The target is a DUF3775 domain-containing protein from Hyphomicrobiales, or possibly one domain of it.

Target sequence: MTIRDESPVELNISVSTVHEIILHARAYDVKVAPGVGAEGSNPIDDDEMRILESRRDDYTGPELRAVINGLNDSEAVDLIALAWIGRGDFDRASFEEARALAVDRHGDKNADYLMGMPLLGDYLEEGLAELGHPVSEEGE

Starting binder: QRRRRRRRRRLIERLLRRYPEYRDIGEEVLEEIFGGNLDLFDSKKLERFAKRFFERMRKRAEENQ

All structures and outcomes here are computed by a prediction model rather than measured, and real binding may differ.

## Design 1: Larger rings

What does L11F+R18W, written here as L11→F+R18→W, do to the binder's first helix? It ranks lower than the starting sequence, which remains the template, the best design so far. L11 rested on target L119, while R18 formed a salt bridge with target D122 despite lying near the like-charged R26. The variant has no reliable pose, so either added bulk or the lost bridge could be responsible.

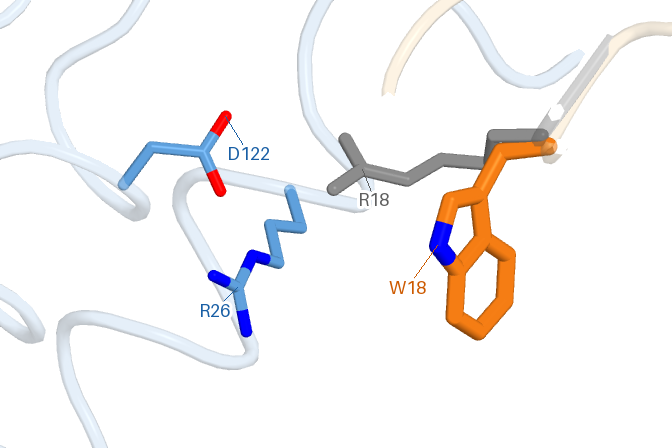
R18→W on the earlier pose near target R26 and D122, with old side chains gray, new ones orange and target residues blue. In every panel, a dashed line is a polar contact in that particular model; some don't hold up in repeat predictions, and the text doesn't count them.

## Design 2: A neutral amide

How does R58→Q, in helix 3, fare? The calculation disfavors it. R58 only grazed target D29, and the mutant cannot be placed with confidence. Losing a positive charge near an aspartate may matter, though so faint a contact explains little.

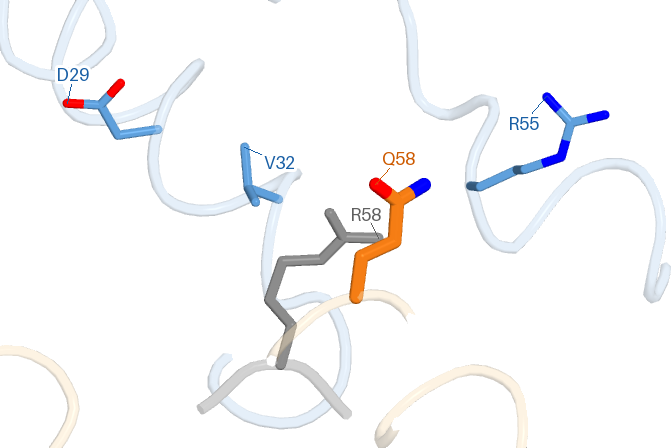
R58→Q with target D29, V32 and R55.

## Design 3: A leucine isomer

What follows from L11→I alone? The modelled interaction gets much stronger, and this becomes the template. Leucine packed only against target L119, whereas isoleucine also meets D122, Y123 and E126. Binder R4 gains contact with target G88 too. Branching closer to the backbone apparently fits this patch better, with no change in size or charge.

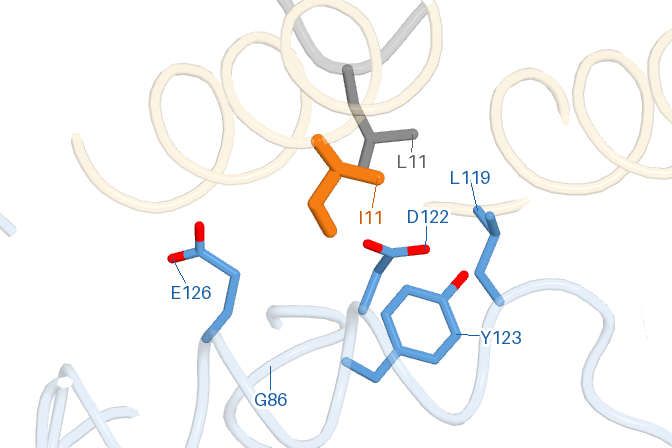
L11→I among target L119, D122, Y123 and E126.

## Design 4: The C-terminal end

What about A61→R+E62→A, late in helix 3? The pair ranks higher and is carried forward. Neither original residue held a steady target contact. Now R61 brushes target V30, A62 stays clear, and binder R8 gains a hydrogen bond to the backbone of target G88. A more positive binder may suit this acidic target, but neither mutation can be credited alone.

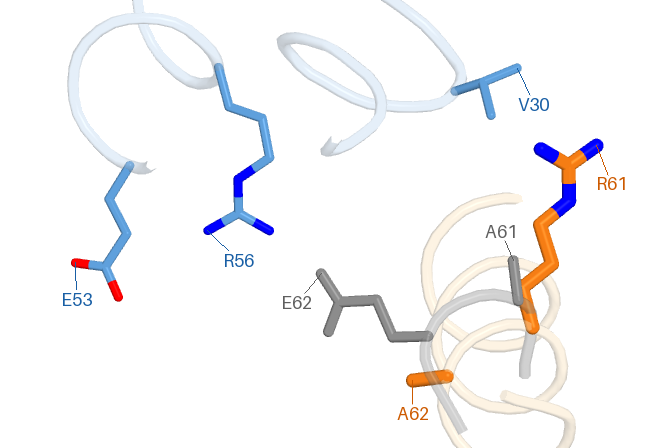
A61→R and E62→A with target V30, E53 and R56.

## Design 5: The middle of helix 3

How does E47→M+K51→R compare with the template? It ranks far lower, with no dependable pose. E47 formed a salt bridge with target R87, hydrogen-bonded to Y123 and packed against P118 and Y123, while K51 had no lasting contact. Methionine cannot replace those polar bonds, making it the likelier cause.

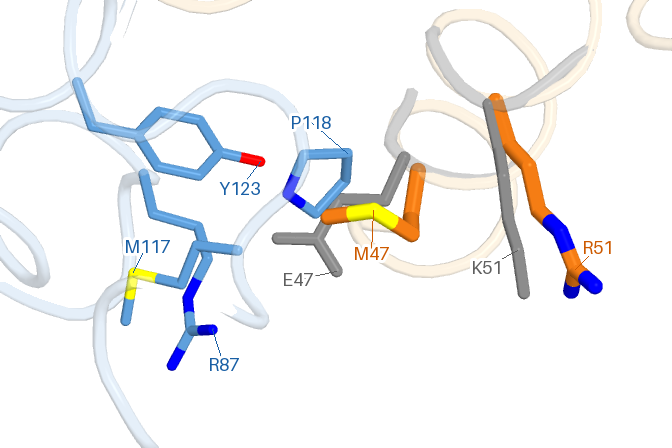
E47→M and K51→R on the earlier pose, near target R87, P118 and Y123.

## Design 6: Three arginines

What happens with R4→F+R8→D+R18→W in helix 1? The modelled interaction gets much weaker, and the binder docks differently. R4 and R8 hydrogen-bonded to the target backbone across R87 to D89, and R4 paired with D91. Their replacements make no steady contact. W18 lies against target H19, P134 and V135, away from R18's partner D122. These polar links probably helped set the orientation.

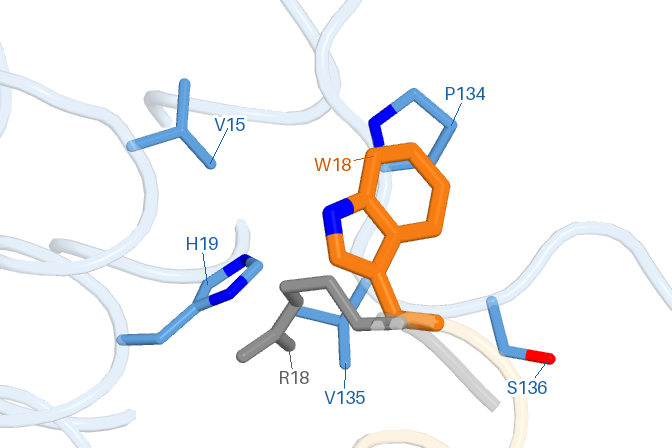
R18→W with the old binder laid onto the new pose, near target H19, P134 and V135.

## Design 7: Same charges, shorter chains

Where does E47→D+R58→K rank? Far below the template, and its placement is uncertain. E47 reached target R87 and Y123, while R58 in this template hydrogen-bonds to the backbone of target D29 and packs on V30 and K31. Both charges survive, so reach or bonding geometry seems to matter at one or both positions.

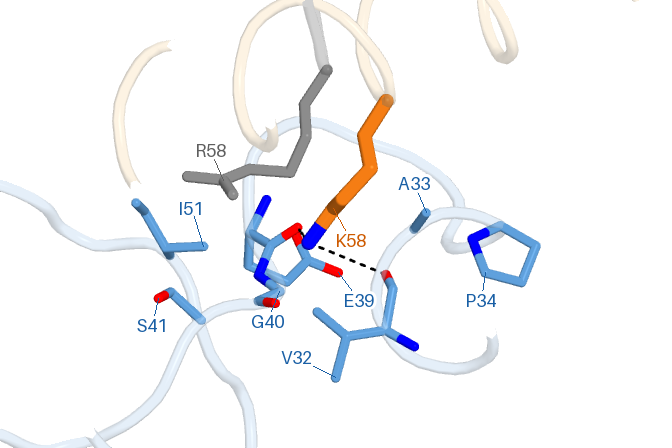
R58→K with target V32, A33, P34 and E39.

## Design 8: Along helix 1

What is the effect of R7→S+I11→T+R14→W? The calculation strongly disfavors it and finds no trustworthy pose. R7 bonded to the target backbone at I85 and F90 and paired with E130, while R14 bridged to E125 and E126. Threonine keeps I11's branching but puts a hydroxyl where hydrocarbon packed against target L119 and Y123. Any of these changes could contribute.

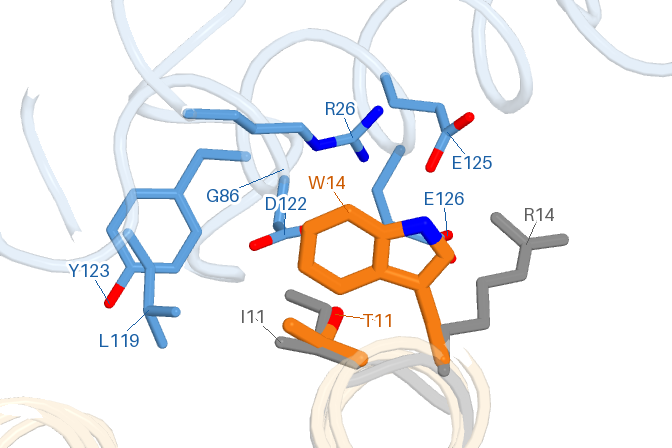
I11→T and R14→W on the earlier pose, near target L119, Y123, E125 and E126.

## Design 9: Rearranged basic residues

And R4→A+R14→K+K51→R, spanning helices 1 and 3? This design is favored and becomes the template. K14 keeps the salt bridges to target E125 and E126, R51 newly packs on P118, and binder R58 gains contact with V32. These gains may outweigh the losses: A4 only skims target G88, giving up R4's backbone bonds and bridge to D91, and binder R8 loses its bond to G88. The individual contributions remain unresolved.

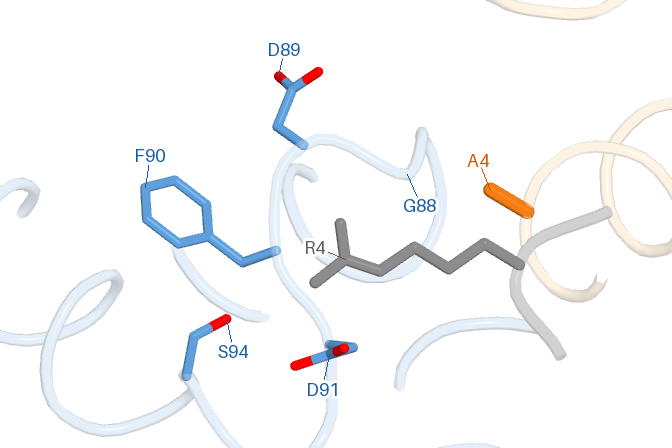
R4→A beside target G88, D89, F90 and D91.

## Design 10: Changes on two helices

How does R10→Y+S43→R+E47→V turn out? It ranks much lower and yields no convincing pose. R10 paired with target E126, while S43 and E47 both met target R87. The mutations remove two salt bridges and put a positive charge near R87, plausibly turning attraction there into repulsion.

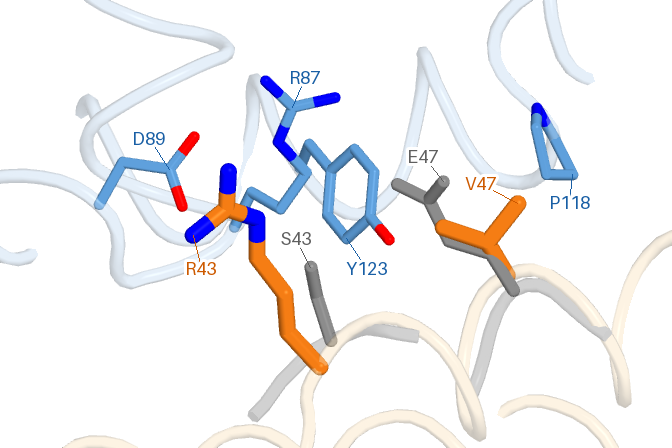
S43→R and E47→V on the earlier pose, near target R87, D89 and Y123.

## Design 11: A loop and helix 3

What does Y19→A+R58→I do? The modelled interaction gets weaker. Alanine in the binder's loop loses Y19's packing on target V30. I58 touches target V30, V32 and A33 but cannot make arginine's hydrogen bond to the D29 backbone. Binder L15 also leaves L119, and E47 leaves Y123 as L46 meets it. The new nonpolar contacts seem insufficient to compensate.

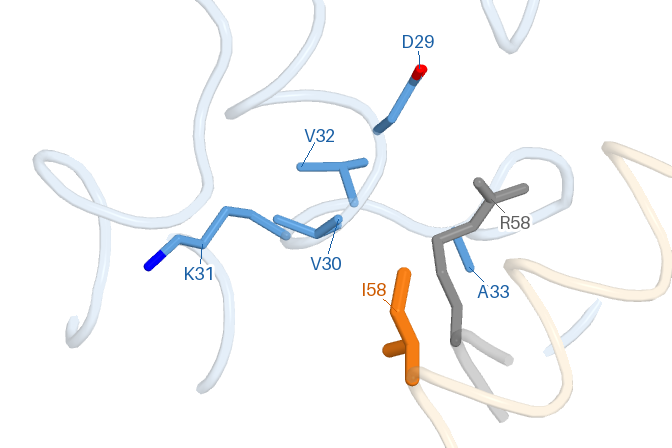
R58→I with target D29, V30, V32 and A33.

## Design 12: Along helix 3

What comes of S43→R+L46→P+F54→L? The design is heavily disfavored, with no well-defined pose. S43, L46 and F54 lay against target R87, L119 and D29, respectively. Proline tends to disrupt helices, arginine may repel R87, and leucine offers less surface than phenylalanine, so several causes are possible.

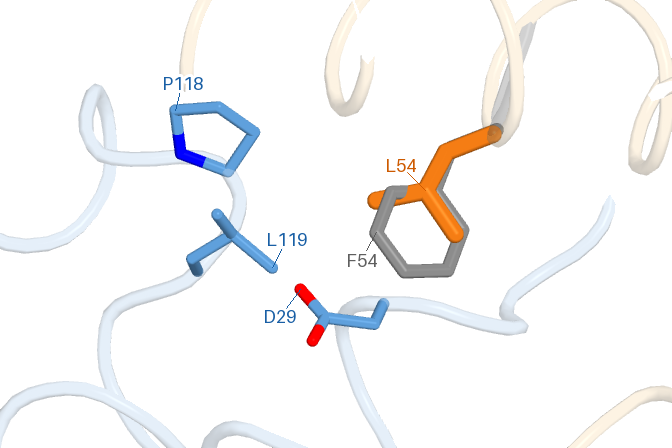
F54→L with target D29, P118 and L119.

## Design 13: One methionine

What does E47→M do by itself? It ranks far lower. Methionine packs on target M117 and P118 but loses the R87 salt bridge and the Y123 hydrogen bond, and binder I11 loses L119. New contacts from binder S43, L46 and F54 do not rescue it. This isolates position 47 and suggests that its polar bonds are worth more than nonpolar packing.

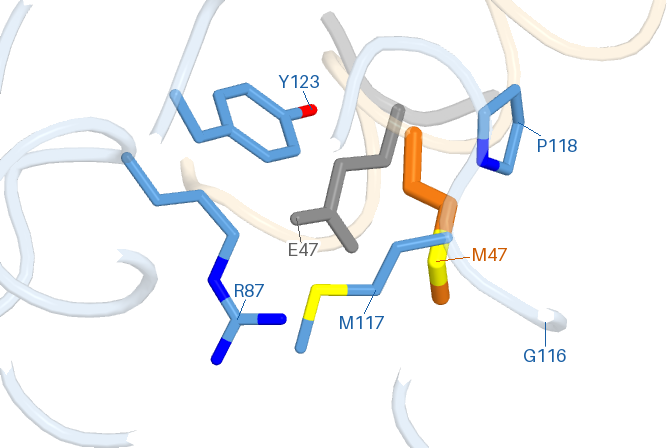
E47→M with target R87, M117, P118 and Y123.

## Design 14: Methionine with glycine

How does E47→M+A50→G perform? The modelled interaction is much weaker than the template's, and the pose is unresolved. Besides losing E47's bonds, the binder loses A50's methyl group, which sat against target P118 and L119. Glycine may also loosen helix 3, but E47→M alone already causes a large drop.

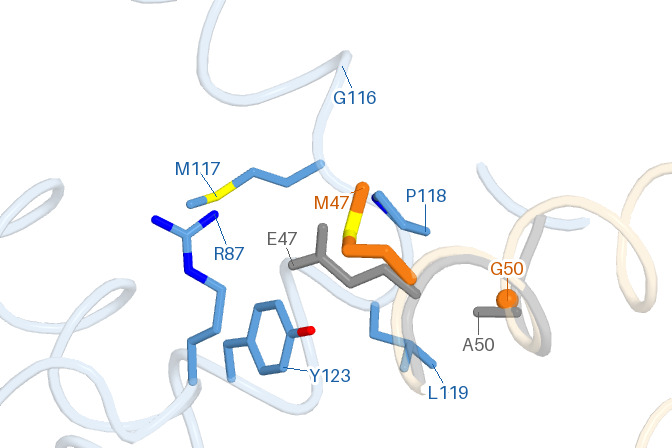
E47→M and A50→G on the earlier pose, near target R87, P118, L119 and Y123.

## Design 15: Methionine with a loop mutation

What is the result of F41→L+E47→M? The calculation strongly disfavors it. Binder loop position 41 has no steady target contact with either side chain. M47 now packs against target R87, M117, P118 and Y123, while binder I11 loses D122. Touching all of glutamate's partners is apparently not enough without its polar bonds.

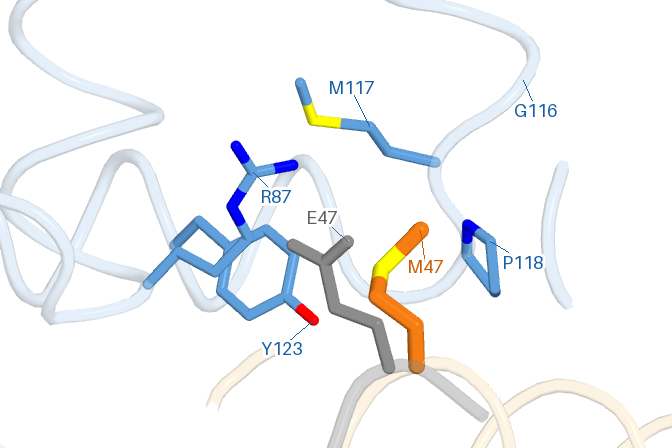
E47→M among target R87, M117, P118 and Y123.

## Design 16: Both ends of the interface

Where does R8→T+F54→V+R58→E land? Far lower, without a credible pose. R8 in helix 1 bonded to the backbone of target R87, which threonine is probably too short to reach. In helix 3, valine shrinks the side chain that lay on target D29, and glutamate replaces R58's hydrogen-bond donor with a charge that may repel D29.

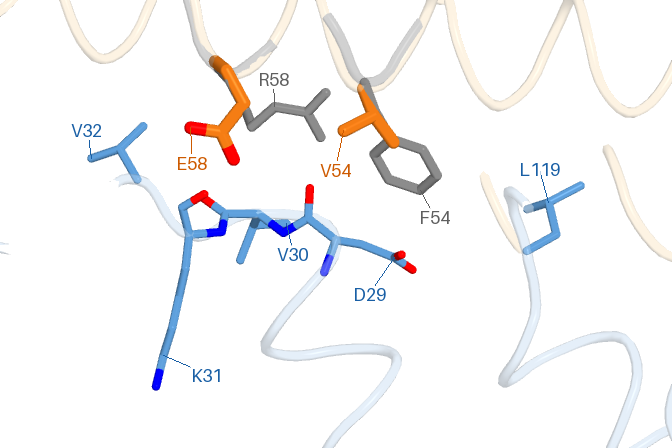
F54→V and R58→E on the earlier pose, near target D29, V30 and V32.

## Design 17: Related side chains

What about R8→K+E47→Q+M57→I? The modelled interaction weakens greatly, and the pose shifts. Q47 keeps the hydrogen bond to target Y123 but loses the salt bridge to R87. K8 merely brushes target R87, where arginine bonded to the backbone, and I57 retains little of methionine's packing on target V30. The result fits a need for charge at 47 without isolating it.

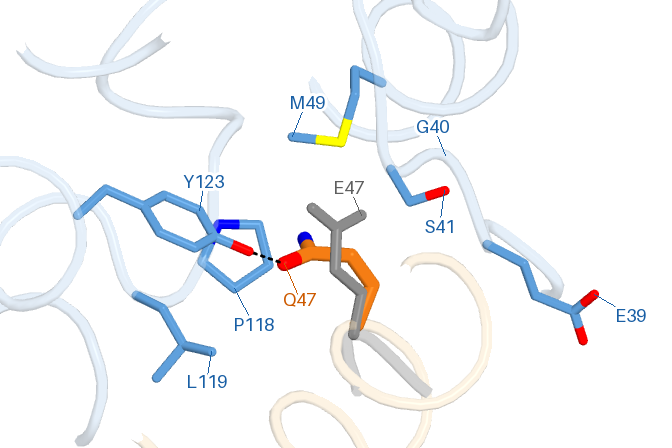
E47→Q with the old binder laid onto the new pose, near target S41, P118 and Y123.

## Design 18: Helix 2

How does V29→L affect the binder? It ranks lower. Neither side chain has a steady target contact, yet binder R8 and S43 both lose their hold on target R87. Direct contacts do not explain this, though altered packing inside the binder might.

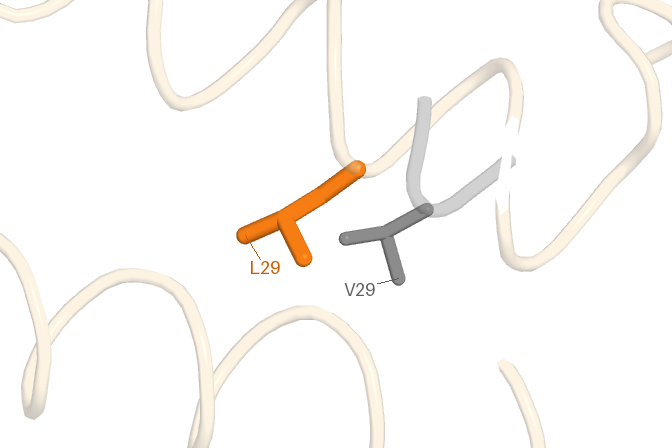
V29→L, with no target residue close enough to draw.

## What the target wants

The best design overall is design 9, which ranks far above the start and has a confidently predicted interface. It carries R4→A+L11→I+R14→K+K51→R+A61→R+E62→A.

Final binder: QRRARRRRRRIIEKLLRRYPEYRDIGEEVLEEIFGGNLDLFDSKKLERFARRFFERMRKRRAENQ

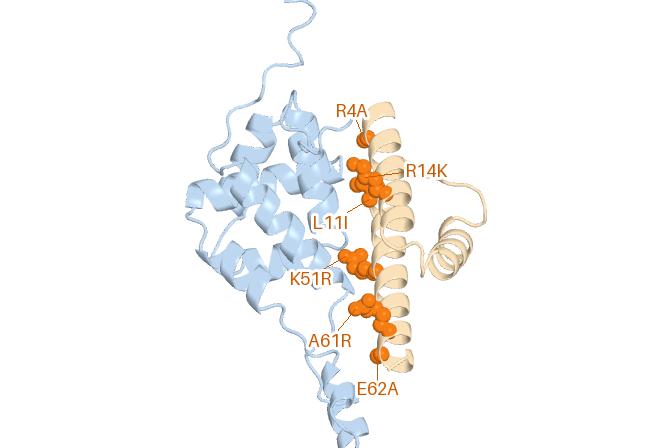
The final complex, with the target pale blue, the binder pale orange and side chains changed from the start as orange spheres.

The predictions favor a binder that meets the target with helices 1 and 3. The clearest preferences are isoleucine at binder position 11, against target L119, D122, Y123 and E126, and glutamate at 47, bonded to target R87 and Y123. Binder L15, L46, A50 and R51 add packing around target P118 and L119.

Around this center, the favored design places positive side chains at 3, 7, 10, 14 and 18, facing target D122, E125, E126 and E130. Lysine serves at 14, and position 4 can be small. Binder R7, R8 and R58 donate hydrogen bonds to the target backbone, while Y19, F54, M57 and R58 cover target D29, V30 and V32. Most of these assignments rest on contacts and combined mutations, so they are less certain.

The calculation disfavors methionine at binder position 47, glutamine at 58 and leucine at 29, each tested alone. Every other replacement of E47 or R58 also appears only in lower-ranked designs, as do aromatic substitutions in helix 1, arginine at 43, and proline or glycine in helix 3.